# Fitting a minibinder to the sheet face of a T9SS sorting domain protein

The surface covered by this binder was a face of β-strands, with a short loop at one edge, on a T9SS type A sorting domain-containing protein from a Bacteroidota bacterium. The 91-residue minibinder laid its own four-stranded sheet across it.

Target sequence: MTTQSLFGQYVENYKLSQHRGTVVLNWTITTGNVCDGVDIERSSDSIHFQVIGSIPGVCGSASEPRNYTFVDTAKNLVRKYYYRLNLRSLGLTEIISIYIPAPSDGWVTVFPNPAQGLVWLRLNDRSYRDSITLVLYSVHSGMSHQMRLFLSEEIRIPLLLEPGIYFYTIRLDLGISKSGLLAIY

Starting binder: MKFKYYKYEDGDVEWFAVVVKEDGRLTAAVFVDDDGEVRHSRITFDLDDLGDDESDRLFDEVFDLLVRLLNDNPELSIDEILDKVREFVEQ

All structures and binding effects here were computed, and would need confirming by experiment.

## The N-terminus and the sheet face

The M1N mutant, built from the starting design, was predicted to be neither stronger nor weaker. The binder's Met1 had rested on target Gly164 and Ile165, while the polar Asn found no steady partner, so this terminal contact seemed dispensable.

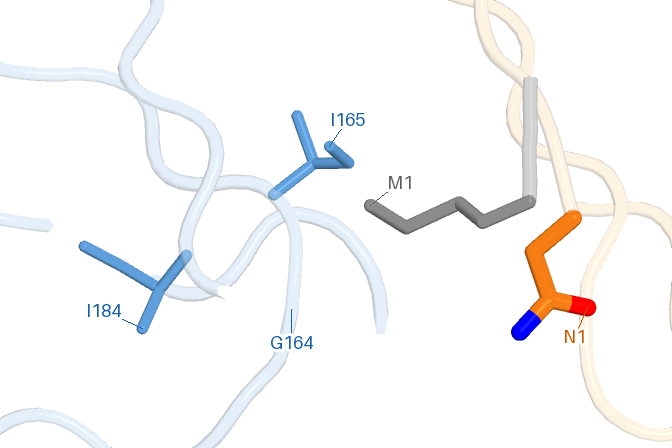
M1N near target Gly164, Ile165 and Ile184, with the old side chain gray, the new one orange and target residues blue. Each close-up shows one of several predicted models, with close polar atoms joined by dashes; a bond that most other predictions lack is treated as absent in the text.

All told, the F31A/R42M mutant bound far more weakly in the model. On binder strand 3, Phe31 had spanned target Tyr137, Val139 and Phe167; Ala reached only Phe167. On strand 4, Arg42 had hydrogen-bonded to the target backbone at Ser138 and Val139, whereas Met merely lay against Val139 and His140. Either loss could have been responsible.

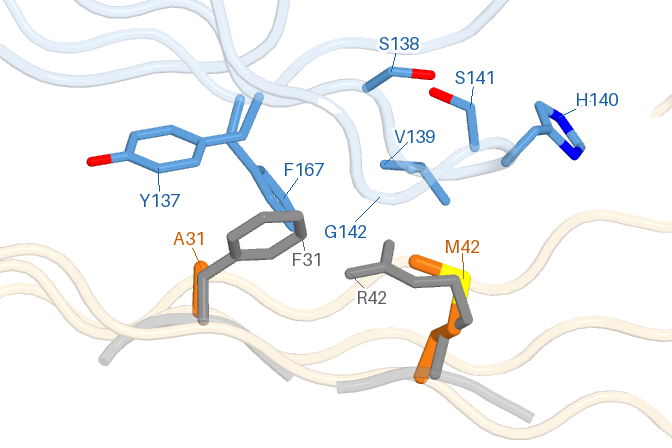
F31A and R42M with target Tyr137 through Gly142 and Phe167.

After M1L and V38W, the binder was expected to bind more loosely. Leu1 kept only target Ile165. On strand 4, Val38 had touched target Tyr137, but Trp lay over Phe167 and Thr169 and hydrogen-bonded to Ser179. Binder His40 also lost target Gly142, so the bulky ring may have disturbed its neighbours.

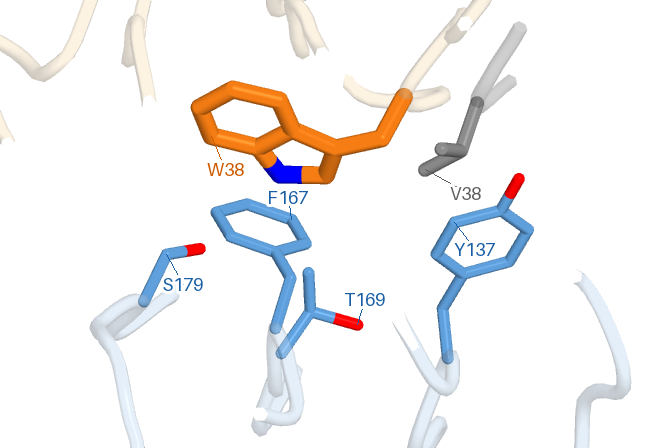
V38W with target Tyr137, Phe167, Thr169 and Ser179.

The computed consequence of E22P with D35E was greatly weakened binding. Binder Glu22 had only grazed target His140, and the loop residue Asp35 had formed a salt bridge with target Lys75. Neither replacement held a contact, and the binder shifted, pulling its Phe16 off target Phe167 and Ser179. Proline, lacking a backbone NH, may have distorted strand 2, though it was not tested alone.

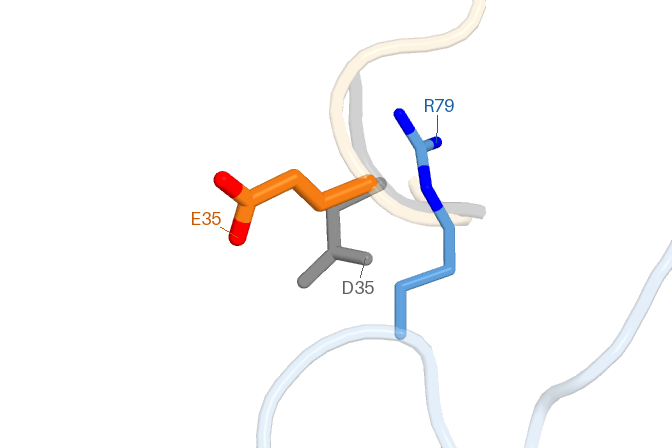
D35E near target Arg79, with the old binder laid onto the new pose.

With V18A, predicted binding remained about level with the current lead, still the starting design. This strand 2 position kept target Val139 but lost Leu181, so a smaller nonpolar side chain apparently sufficed.

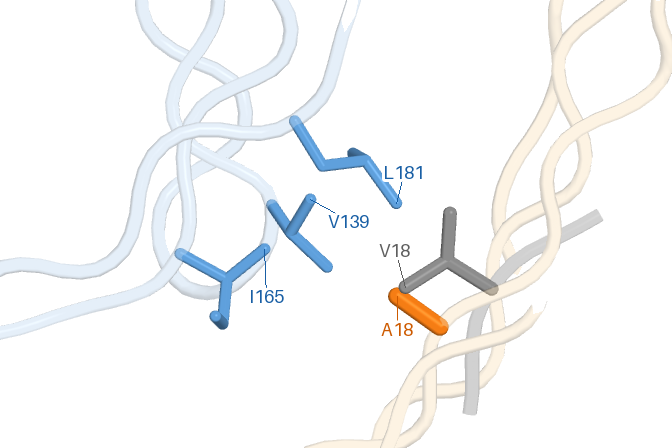
V18A with target Val139, Ile165 and Leu181.

## The rim and the loop around target His140

The D12E mutant, made from the current lead, was modelled as no stronger or weaker. Lengthening this binder loop residue removed a hydrogen bond to target Asn76, which was probably worth little.

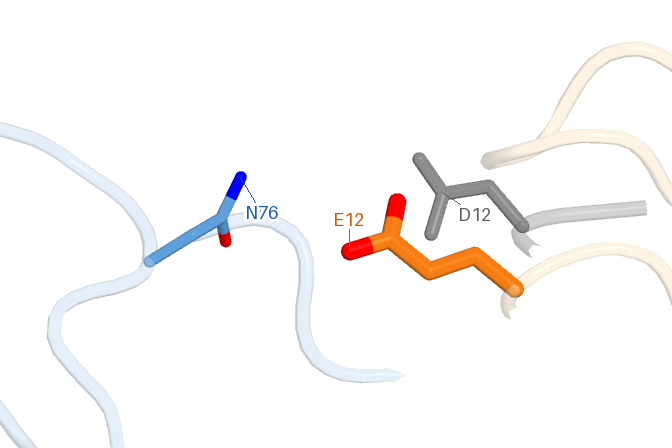
D12E beside target Asn76.

Overall, the V20I/R42K mutant was predicted to bind no differently. On strand 2, Ile20 kept target Ile165 and traded His140 for Val139. Lys42 hydrogen-bonded to the backbone of target Val139 and His140, suggesting that another long, positive donor could stand in for Arg.

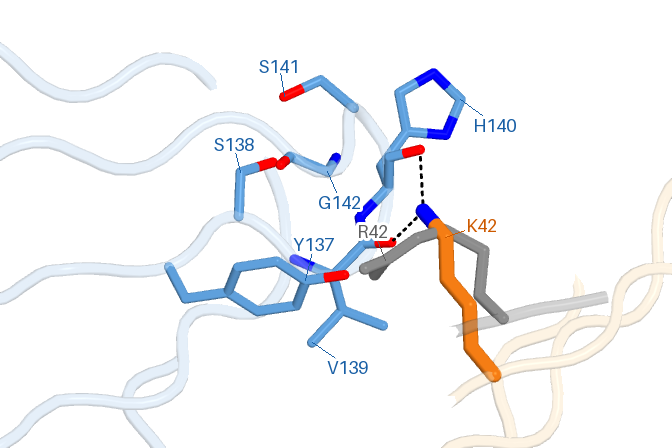
R42K with target Tyr137 through Gly142.

After E22D, the binder was expected to bind as before. The shorter acid gave up only a glancing contact with target His140.

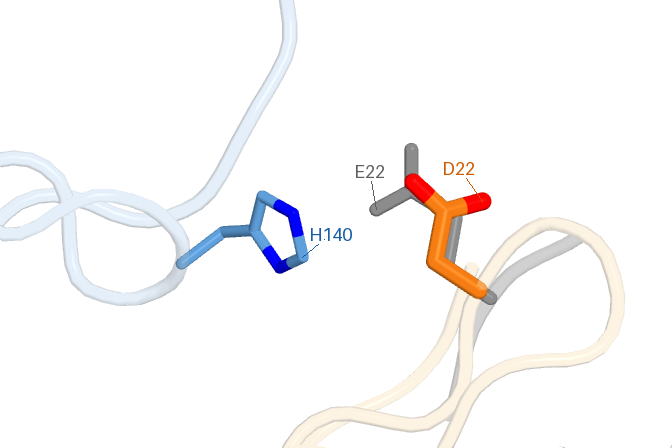
E22D near target His140.

Y5F with R42H led to weaker computed binding. On strand 1, Phe5 sat against target Leu181 just as Tyr had. His42, however, only brushed the target loop and made no backbone hydrogen bonds, making it the likelier cause.

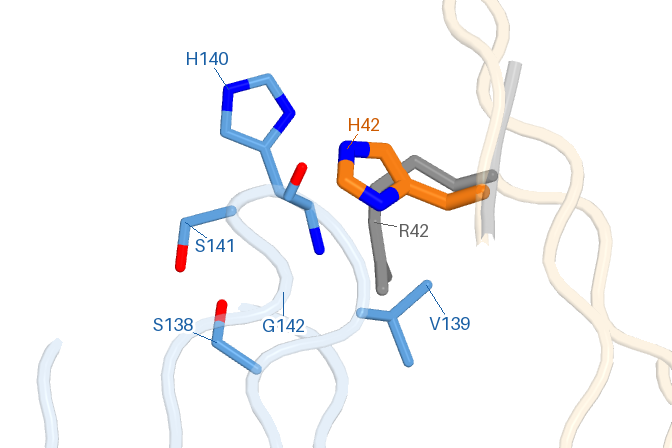
R42H with target Ser138 through Gly142.

## The central strands

With V38Y, predicted binding deteriorated relative to the current lead. Tyr left target Tyr137 for Val135, and binder His40 again lost target Gly142. Together with the Trp mutant, this suggested that large rings fitted poorly here.

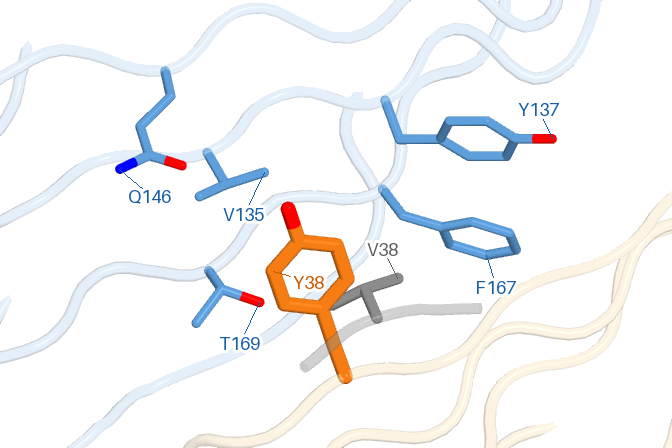
V38Y with target Val135, Tyr137, Gln146, Phe167 and Thr169.

The F31D/R42K mutant, derived from the current lead, was by far the weaker binder in the prediction. Asp31 touched only target Phe167, and Lys42 retained a backbone hydrogen bond to His140. Since Lys had been tolerated alongside V20I, the likely problem was swapping an aromatic ring for a charge on a hydrophobic patch.

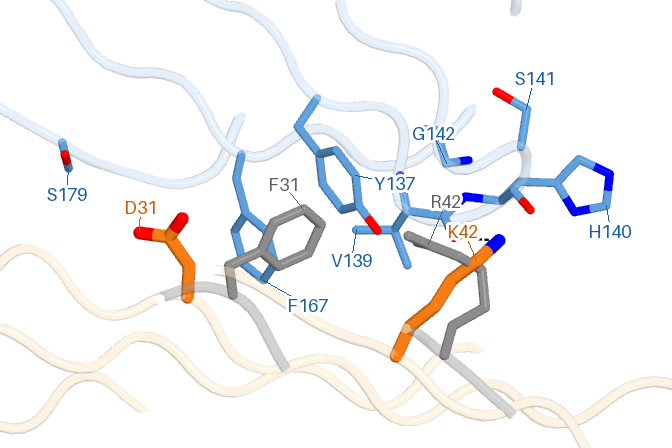
F31D and R42K with target Tyr137, Val139 through Gly142, Phe167 and Ser179.

On balance, the F16W/D79S mutant was predicted to bind more strongly, and it became the current lead. On strand 2, Phe16 had covered target Phe167 and Ser179; Trp extended onto Gly180 and Leu181. Glycine's lack of a side chain can let a broad ring lie flat on a strand. A salt bridge also appeared between binder Glu37 and target Arg171. Position 79, on helix 2, had no steady target contact either way, so Trp was the more plausible contributor, although it was never isolated.

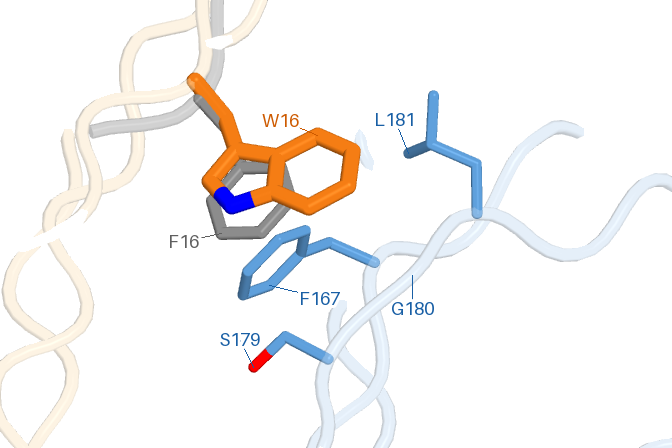
F16W with target Phe167, Ser179, Gly180 and Leu181.

After D33V was added, the binder was expected to bind tighter, and this mutant took over as the current lead. Asp33, on strand 3, had hydrogen-bonded to target Ser179, whereas Val sat against Phe167. Val favours β-strands, and it probably suited that aromatic neighbour better than a carboxylate, which is costly to strip of water.

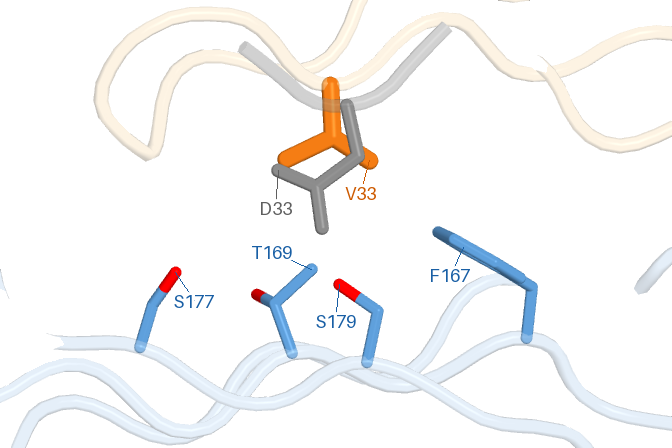
D33V with target Phe167, Thr169, Ser177 and Ser179.

The modelled consequence of V18K with D35N was much weaker binding. In the current lead, Val18 touched target Val139 and Leu181, and Asp35 now made a salt bridge and a backbone hydrogen bond with target Arg171. The mutant could not be placed reliably, so its contacts were unknown. Burying a lysine and neutralising the acid were both plausible causes.

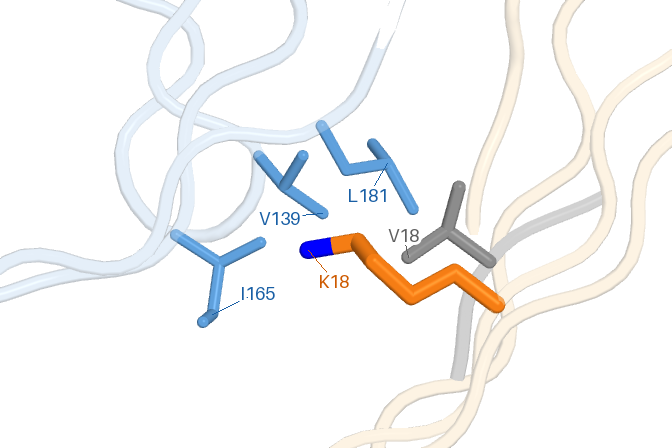
V18K with target Val139, Ile165 and Leu181.

## Strand 4 and its neighbours

With F31D and R42H, predicted binding fell far below that of the current lead. His42 managed a hydrogen bond to the backbone of target His140, but Asp31 again lost Tyr137 and Val139. The size of the drop echoed the other mutants lacking Phe31.

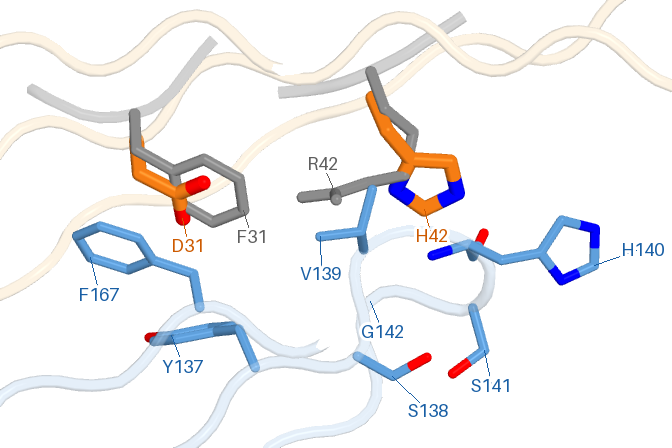
F31D and R42H with target Tyr137 through Gly142 and Phe167.

The R42V mutant, built on the current lead, was computed to be the weaker binder. Val scarcely reached target Val139 and could donate no side-chain hydrogen bonds, while binder Arg25 and Thr27 lost theirs to target His140. This single substitution showed that position 42 mattered in its own right.

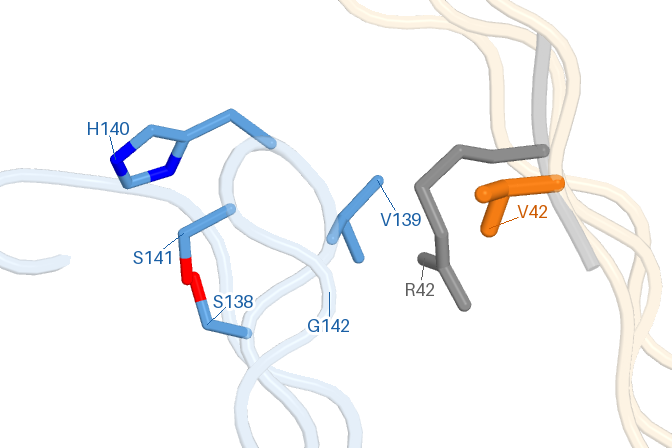
R42V with target Ser138 through Gly142.

All told, the D35E/R42Y mutant bound more weakly in the model. The longer Glu35 lost the salt bridge to target Arg171, and Tyr42 lay on target Gly142 without the backbone hydrogen bonds. Both substitutions removed polar contacts, so their effects could not be separated.

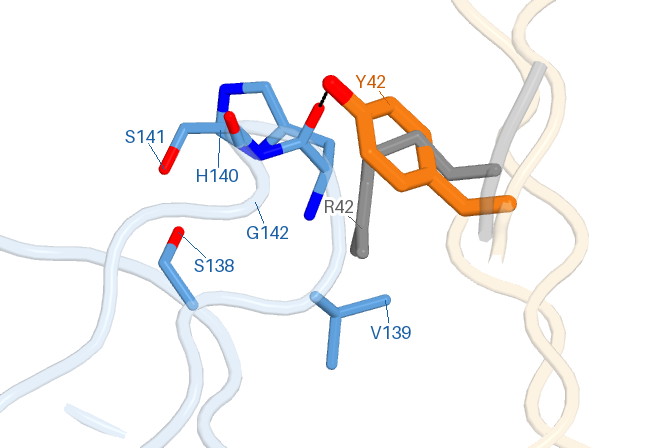
R42Y with target Ser138 through Gly142.

## The interface as a whole

The best design carried F16W, D33V and D79S. It was predicted to bind far better than the starting design, with a confidently modelled interface.

Final binder: MKFKYYKYEDGDVEWWAVVVKEDGRLTAAVFVVDDGEVRHSRITFDLDDLGDDESDRLFDEVFDLLVRLLNDNPELSISEILDKVREFVEQ

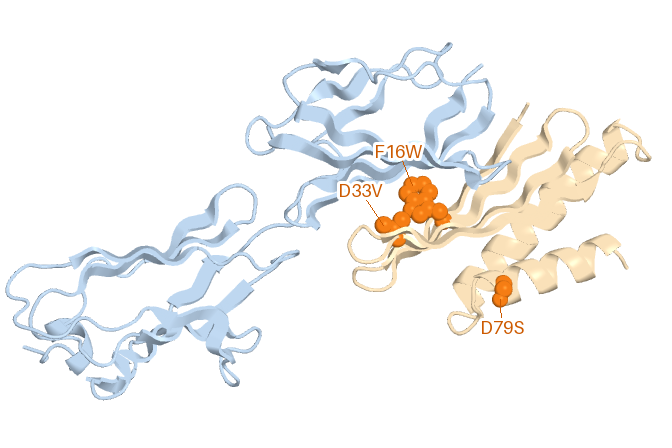
The final complex, with the target pale blue, the binder pale orange and the side chains that differ from the start as orange spheres.

The predictions favoured nonpolar coverage of target Tyr137, Val139, Phe167 and Leu181. On the binder, that meant Phe at 31, a broad Trp at 16, Val rather than Asp at 33, and compact nonpolar residues at 18 and 38. Phe3, Tyr5 and Val20 extended the cover over target Ile165 and Leu181.

At the edges, the models preferred a long, positive hydrogen-bond donor at binder position 42, Arg or possibly Lys, reaching the target backbone from Ser138 to His140. Asp35 facing target Arg171 looked worth keeping, though it was only changed in pairs. M1N, D12E and E22D made little difference. The predictions argued against large rings at 38, uncharged replacements at 42 and, on the evidence of paired substitutions, Ala or Asp at 31, Lys at 18 and Pro at 22.